# Side chain by side chain: a minibinder for the phage protein Cox

A lysine sits in a loop of our target, the regulatory phage protein Cox from Gammaproteobacteria, offering a partner both a positive charge and a hydrocarbon stalk. Beyond that loop, the site continues across helices rich in nonpolar side chains.

Here is the target: MREKIVSLSDGVTEEKFAEMIGKPTSAVADMRKAGKLPIIQMKKPGSSRAENYVYLPAWNSGLRLAYESLPAEMRDGWLVWLGLGKPQ

And here is the starting minibinder, 94 residues long: SEGLTPEEKQEELRKLKKRLLKAYREALKFIRENTSPDNPHLTPKKLKKKEKKFIKDLKKAKNKKEAFKVFVENWMDAVLAAIFSELNYRQANQ

Structure prediction before any mutation:
Amino acid sequence: MREKIVSLSDGVTEEKFAEMIGKPTSAVADMRKAGKLPIIQMKKPGSSRAENYVYLPAWNSGLRLAYESLPAEMRDGWLVWLGLGKPQ
Amino acid sequence: SEGLTPEEKQEELRKLKKRLLKAYREALKFIRENTSPDNPHLTPKKLKKKEKKFIKDLKKAKNKKEAFKVFVENWMDAVLAAIFSELNYRQANQ
């Protein structure tokens, strides 16, 4: 039985998140600094220092919301963004 | 579209860019109106910088495909910043 807090499988370090999306860790740090990542803070038992994790369920939900909010006439741009055209 | 002259293609691109800029500005206005005024990632200054960057990138687009790509990239940047920075802000400032 898991403890009370968010499972580690739902939260990943910036380094792990960078690996998952195929970008350098510095790019993910830039995203965090720009407020573009869903960050949760967790403290280990016995530690006063909180660590930052990317909360994957929020990330996935935010991407879906952003896609669903895009005006329909912009569909071609989504194909490029999703990698069905030239990579960024 | 396939039979358009170079001049007609440029006019269509100009019209598209005008619509894309309007849509982006409306998104920024919505963000400003629906997020916390003290959110350090979504200040009027920060949103103005996003608008200026979008205008600069859009000016460089030479065809419709490039203009749509620039729009989606900048739109995702702004919308993700709004969603996640506001979520993070509210968690920190209950």
């Amino acid at each position: 039985m898991r403890e009370k807090i968010v499972s580690l499988s739902d939260g990943v370090t910036e380094e792990k998140f960078a690996e998952m999306i195929g970008k350098p860790t510095s790019a993910v740090a830039d995203m965090r600094k720009a407020g573009k990542l869903p960050i949760i803070q967790m403290k280990k038992p016995g530690s006063s220092r909180a660590e930052n994790y990317v909360y994957l369920p929020a990330w996935n939900s935010g991407l879906r919301l952003a896609y669903e909010s895009l005006p329909a006439e912009m569909r071609d741009g989504w194909l490029v963004w999703l990698g069905l055209g030239k990579p960024q | 579209s396939e039979g358009l002259t170079p001049e007609e293609k440029q006019e269509e691109l100009r019209k598209l860019k005008k619509r894309l800029l309007k849509a982006y500005r409306e998104a920024l206005k919505f963000i400003r109106e629906n997020t916390s005024p003290d959110n350090p990632h979504l200040t009027p200054k920060k949103l103005k910088k996003k608008e200026k960057k979008f205008i600069k990138d859009l000016k460089k687009a030479k065809n419709k495909k490039e203009a749509f790509k620039v729009f989606v990239e900048n739109w995702m940047d702004a919308v993700l910043a709004a969603i996640f920075s506001e979520l993070n802000y509210r968690q920190a400032n209950q």

The binder met the target mainly through its third helix, with help from its first helix and a loop. Each trial made one swap in the parent sequence, meaning the best design up to that point. All the structures and binding effects we will discuss were predicted by computation, and none was measured in an experiment.

## Trial 1: His41→Asp

We began in a binder loop, where His41 rested against the target's Ala34 and Gly35. With aspartate there, predicted affinity was lower. No reliable bound arrangement emerged, so we can only infer that a short, charged carboxylate replaced the histidine ring poorly.

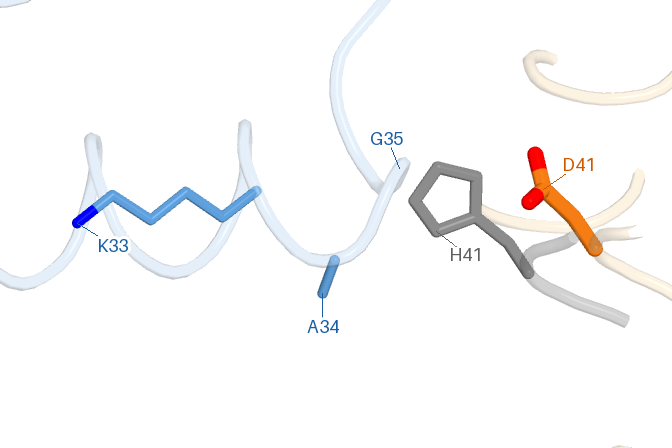
His41→Asp is shown with the old side chain in gray, the new one in orange, and target residues Lys33, Ala34 and Gly35 in blue. The close-ups each come from a single predicted structure, whose polar contacts are dashed; the text follows the consensus of the predictions, so the two can differ.

## Trial 2: Phe84→Glu

On the binder's third helix, Phe84 lay among the target's Lys36, Leu37, Pro38, Ala58, Trp59 and Gly62. Glutamate was predicted to be severely damaging, and the binder could not be placed with confidence. Burying a charge in this largely nonpolar pocket would mean stripping away its water, a likely cost on top of losing the ring.

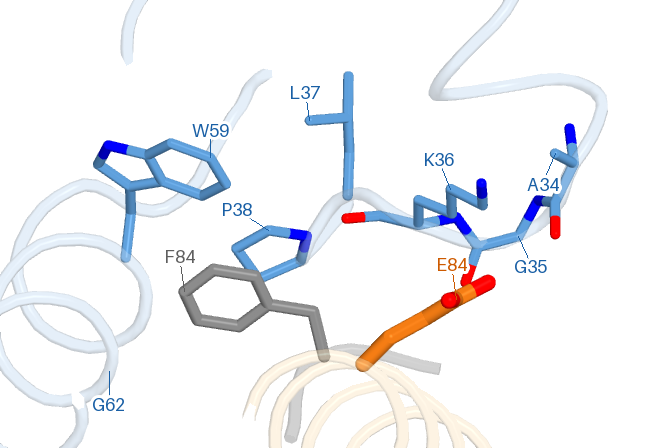
Phe84→Glu appears among target residues including Lys36, Leu37, Pro38 and Trp59.

## Trial 3: Trp75→Tyr

Earlier in that helix, Trp75 leaned on the target's Ser69 and Leu70. Tyrosine was predicted to be tolerated, ranking about level with the parent sequence, which we kept. It touched the same residues and hydrogen-bonded to both the backbone and side chain of Ser69, perhaps making up for its smaller ring.

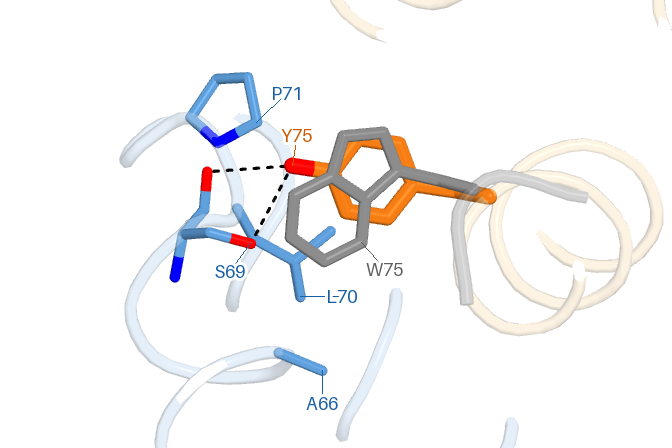
Trp75→Tyr is drawn with the target's Ala66, Ser69, Leu70 and Pro71.

## Trial 4: His41→Lys

Back in the binder loop, lysine replaced the histidine beside the target's Ala34 and Gly35. This variant came out behind in the prediction, and its position on the target was uncertain. With both charges having fallen short, histidine's compact, flat shape seemed the likelier requirement.

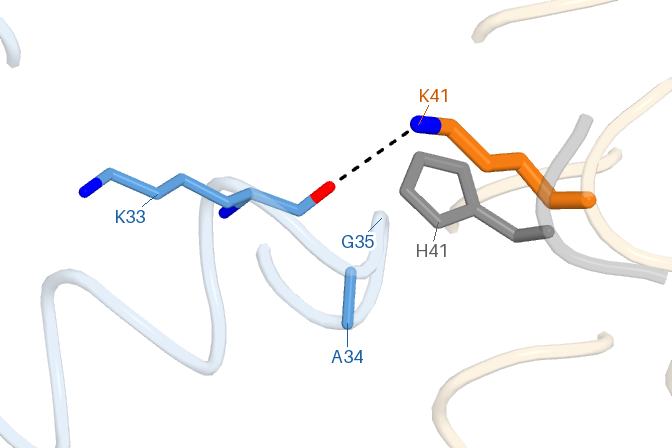
His41→Lys is shown beside the target's Lys33, Ala34 and Gly35.

## Trial 5: Trp75→Ile

Here the binder's tryptophan against target residues Ser69 and Leu70 became isoleucine. The design underperformed in silico and gave no dependable complex. Set beside the tyrosine result, this suggested that hydrophobicity alone was insufficient, and that the position needed the reach or hydrogen-bonding ability those two aromatics share.

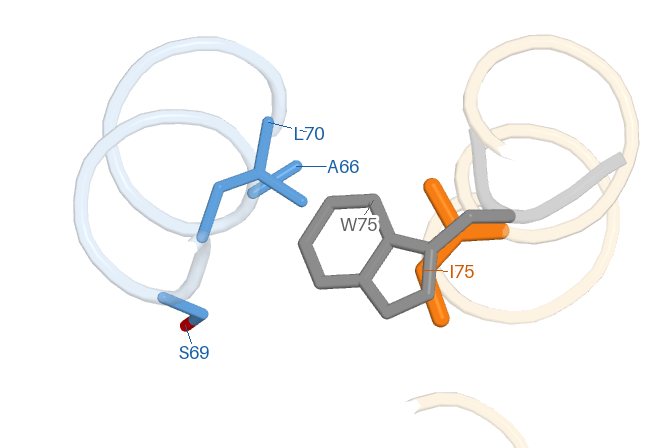
Trp75→Ile appears with the target's Ala66, Ser69 and Leu70.

## Trial 6: Asp77→Tyr

Asp77, on the binder's third helix, lay against the target lysine we met at the outset, Lys36, and formed a salt bridge with it. The tyrosine variant ranked lower. Its binding geometry was unresolved, but a bulky neutral ring cannot supply that charge pairing, which plausibly explained the loss.

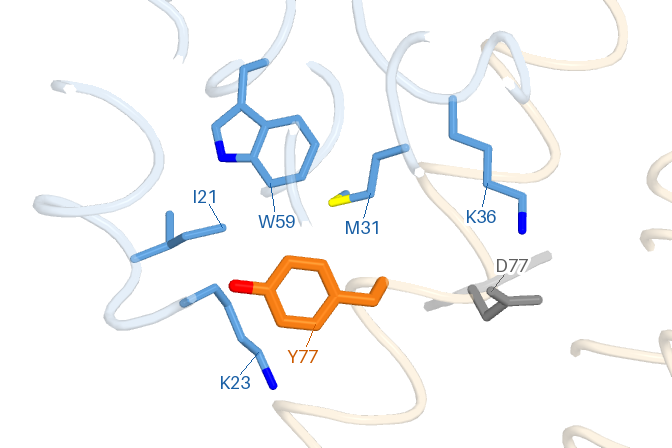
Asp77→Tyr is shown with target residues including Met31, Lys36 and Trp59.

## Trial 7: Ser85→Leu

Ser85, also on the third helix, sat against the target's Gly35, their backbones joined by a hydrogen bond. Leucine was predicted to be damaging, and no convincing placement was found. Backbones must approach closely to bond, and the larger side chain may have held them apart.

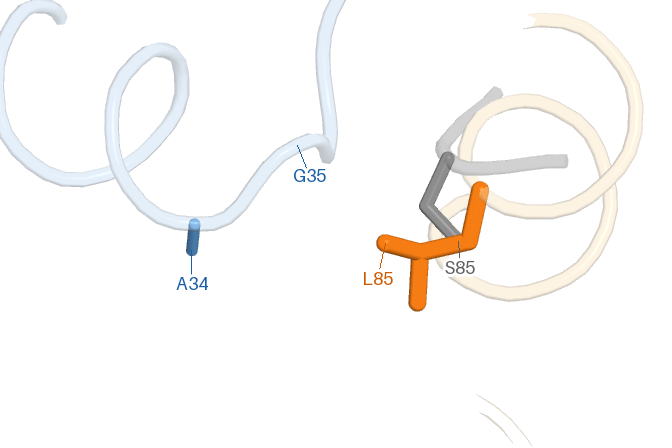
Ser85→Leu is drawn next to the target's Ala34 and Gly35.

## Trial 8: Val72→Phe

The binder's Val72 reached from the third helix to the target's Gly77 and Trp78. Phenylalanine left predicted affinity about the same and was not adopted. The ring met the target's Leu70, Trp78 and Trp81, while binder Phe68 moved from target Met74 to Val80 and binder Met76 lost target Trp78. Gains and losses apparently cancelled.

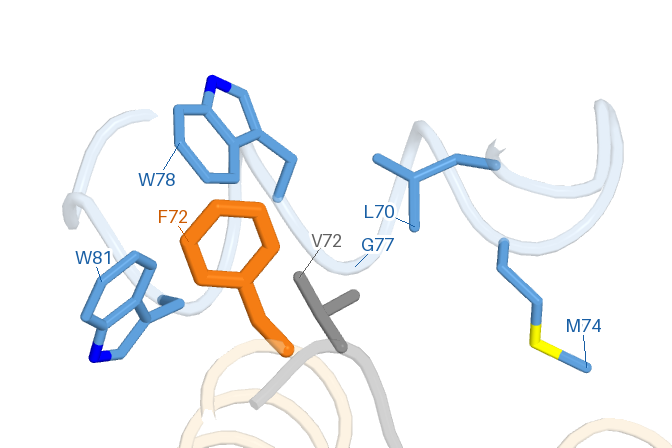
Val72→Phe appears among the target's Leu70, Met74, Gly77, Trp78 and Trp81.

## Trial 9: Phe84→Trp

We returned to binder Phe84, between the target loop carrying Lys36 and the helix carrying Trp59. Tryptophan ranked lower, though the drop was smaller than with glutamate. The modelled complex was too uncertain to read, but a pocket suited to phenylalanine may have lacked room for a double ring.

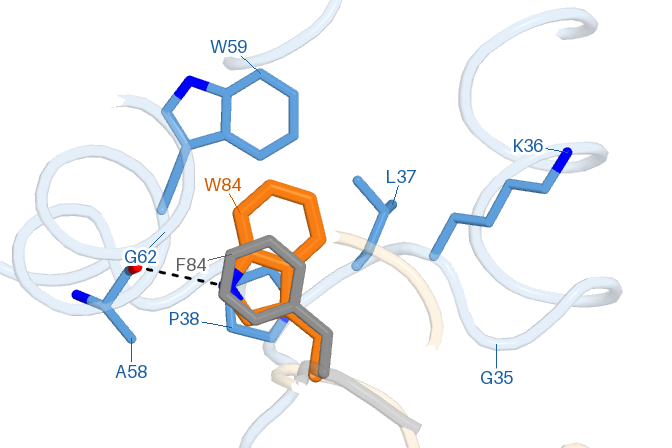
Phe84→Trp is shown with target residues including Lys36, Pro38, Ala58 and Trp59.

## Trial 10: Leu80→Ala

One helical turn away, binder Leu80 nestled against the target's Trp59 and Leu63. Predicted affinity was lower with alanine, and no trustworthy binding mode remained. A lone methyl group probably could not reach the nonpolar surface that leucine had covered.

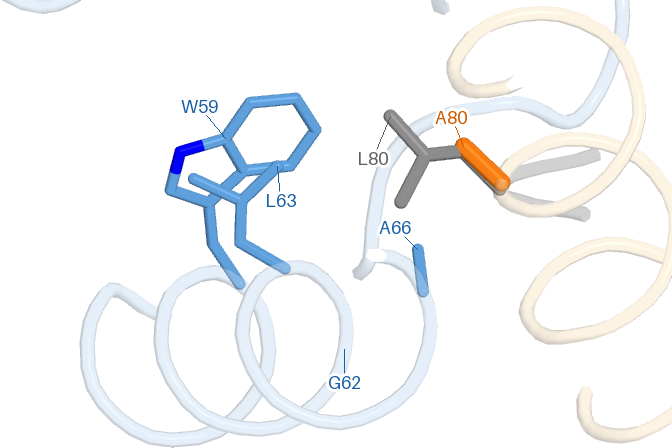
Leu80→Ala is drawn with the target's Trp59, Gly62, Leu63 and Ala66.

## Trial 11: Lys69→Gln

Lys69, early in the binder's third helix, touched the target's Val80. Glutamine came out about even in the prediction, so the starting design remained the parent sequence. The new side chain only grazed target Trp81, suggesting that neither lysine's charge nor its packing had mattered much.

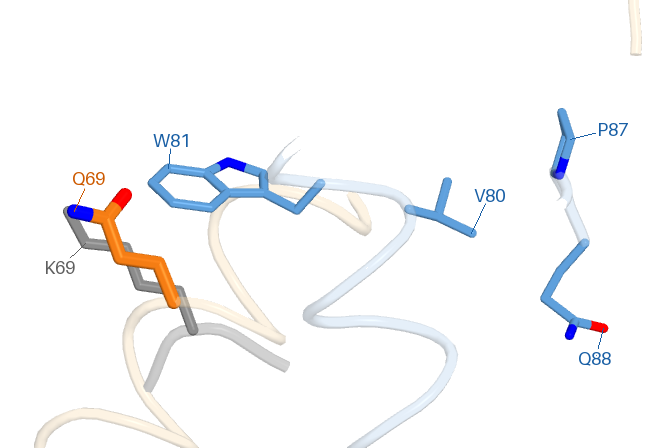
Lys69→Gln appears with the target's Val80, Trp81, Pro87 and Gln88.

## Trial 12: Ala23→Tyr

Over on the binder's first helix, Ala23 had no lasting contact with the target. Tyrosine outperformed it in silico, and the swap entered the parent sequence. The ring lay against the target's Pro71 and Glu73, with a hydrogen bond to Glu73, and binder Phe71 also picked up target Pro71. Tyrosine seemed to widen the interface by spanning a gap that alanine could not.

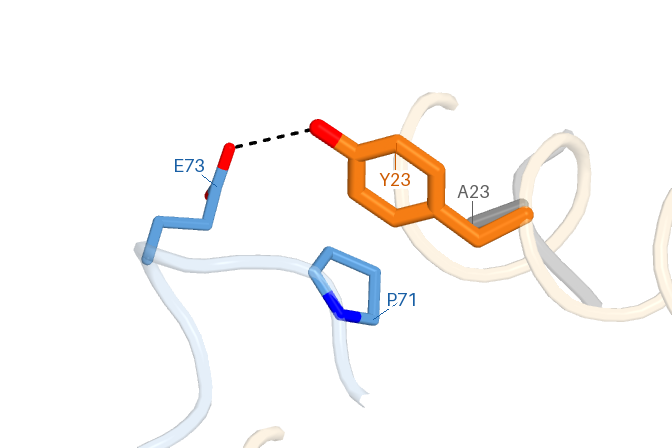
Ala23→Tyr is shown beside the target's Pro71 and Glu73.

## Trial 13: Asn88→Arg

Late in the binder's third helix, Asn88 hydrogen-bonded to the backbone of the target's Leu37 and Ile39. Arginine came out far behind in the prediction and was discarded. It merely brushed Ile39 and made neither bond, although binder Tyr23 gained contact with target Met74. The short amide had probably matched the backbone with a geometry that long arginine could not reproduce.

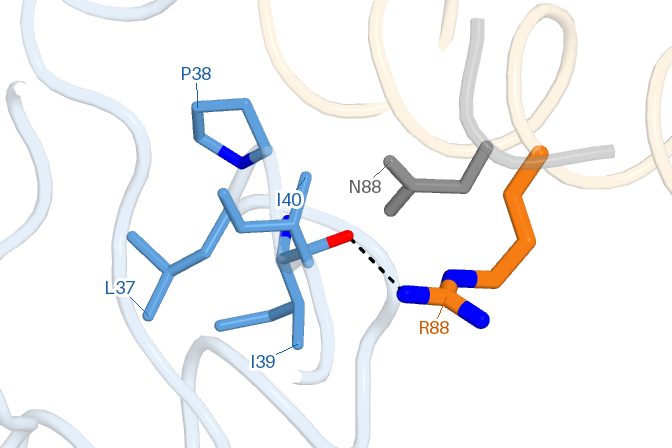
Asn88→Arg is drawn with the target's Leu37, Pro38, Ile39 and Ile40.

## Trial 14: Leu20→Met

Leu20, on the binder's first helix, rested on the target's Met74. Methionine was predicted to be advantageous and was carried forward. It kept that contact, while binder Arg19 reached target Glu73, binder Tyr23 met target Met74, and binder Trp75 hydrogen-bonded to target Ser69. A flexible, unbranched side chain may have let the surrounding interface settle more closely.

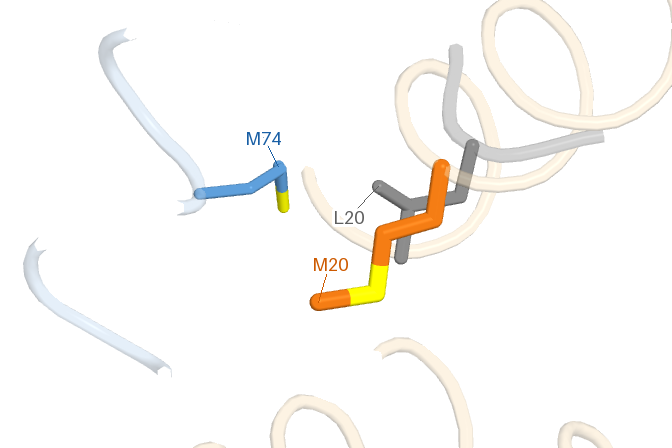
Leu20→Met appears next to the target's Met74.

## Trial 15: Gln91→Leu

Near the end of the binder's third helix, Gln91 skimmed the target's Ile39. Leucine ranked about the same, and the parent sequence stood. It found no persistent partner, as might be expected of a position on the fringe of the site.

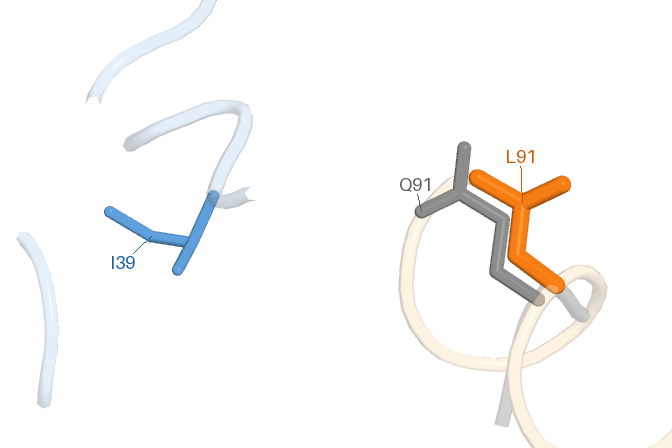
Gln91→Leu is shown with the target's Ile39.

## Trial 16: Lys65→Met

At the other end of that helix, Lys65 lay against the target's Val80. Methionine was predicted to be tolerated, but brought no clear gain and was not kept. It made only glancing contact with the target's Val80 and Pro87, probably too little to reward a more hydrophobic side chain.

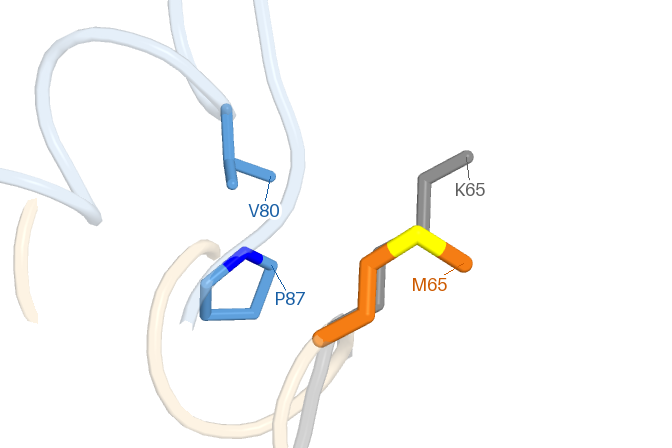
Lys65→Met is drawn with the target's Val80 and Pro87.

## Trial 17: Ala81→Thr

Ala81, on the binder's third helix, sat against the target's Lys36. With threonine, predicted affinity was higher, and the swap joined the parent sequence. Threonine only lightly touched the target's Ala34, Gly35 and Lys36, so the contacts did not explain the gain.

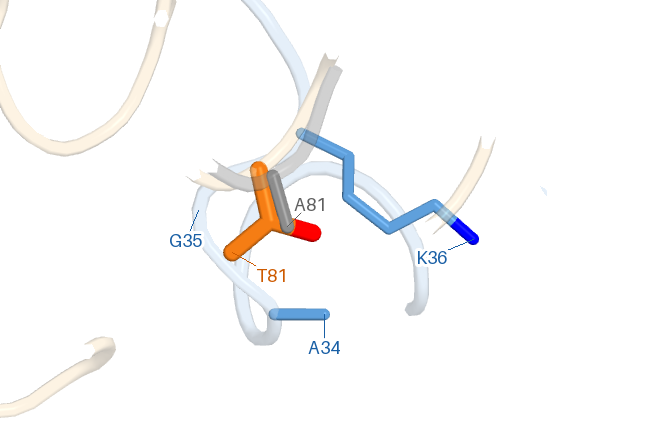
Ala81→Thr appears beside the target's Ala34, Gly35 and Lys36.

## Trial 18: Met20→Tyr

On the binder's first helix, tyrosine replaced the methionine lying against the target's Met74. The variant ranked lower, so methionine stayed. Tyrosine still touched Met74, and binder Phe68 gained target Trp78. However, binder Phe71 lost target Leu70, binder Leu80 lost target Trp59, and binder Trp75 lost its hydrogen bond to target Ser69. The rigid ring, bulkier than leucine or methionine, may have shifted how the binder sat.

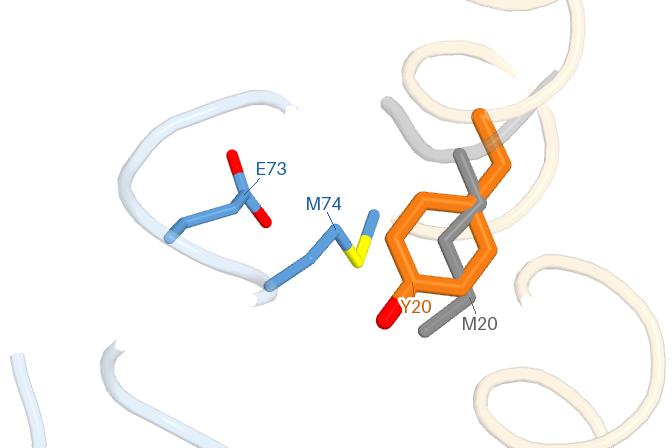
Met20→Tyr is shown with the target's Glu73 and Met74.

## What this target wants from a binder

The best design overall carried Ala23→Tyr, Leu20→Met and Ala81→Thr, and it ranked far higher than the start, with a confidently predicted interface.

Here is its sequence: SEGLTPEEKQEELRKLKKRMLKYYREALKFIRENTSPDNPHLTPKKLKKKEKKFIKDLKKAKNKKEAFKVFVENWMDAVLTAIFSELNYRQANQ

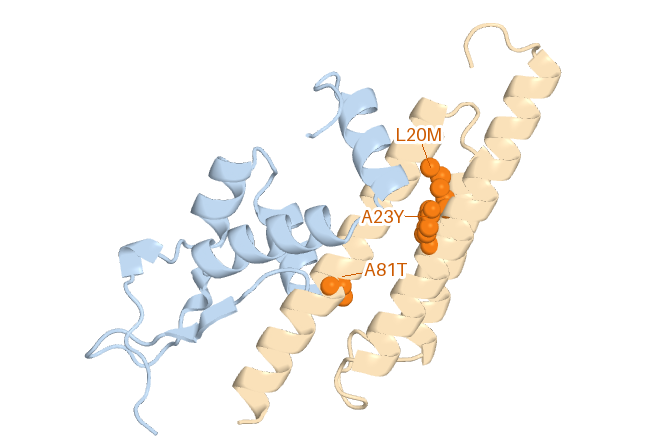
The whole final complex is shown with the target in pale blue, the binder in pale orange, and the side chains that differ from the start as orange spheres.

So what should we take away? Along the binder's third helix, the predictions favored phenylalanine at 84 in the pocket beside target Trp59, a nonpolar side chain with leucine's reach at 80, and tryptophan or tyrosine at 75. Around the target's Lys36 loop, they favored compact polar residues on the binder: Asp77 for the salt bridge, His41, Ser85 and Asn88 for hydrogen bonds to the target backbone, and Thr81 for reasons that remained unclear. On the first helix, they favored tyrosine at 23, reaching the target's Pro71 and Glu73, and flexible methionine at 20, against target Met74.

The swaps tried at binder positions 65, 69, 72 and 91 made little predicted difference. The changes to avoid were either charge at 41, an aromatic ring at 20 or 77, isoleucine at 75, a shortened side chain at 80, and extra bulk at 84 or 85. Above all, the predictions favored keeping a carboxylate out of the pocket at 84, and keeping the short amide of asparagine, rather than a long arginine, at 88.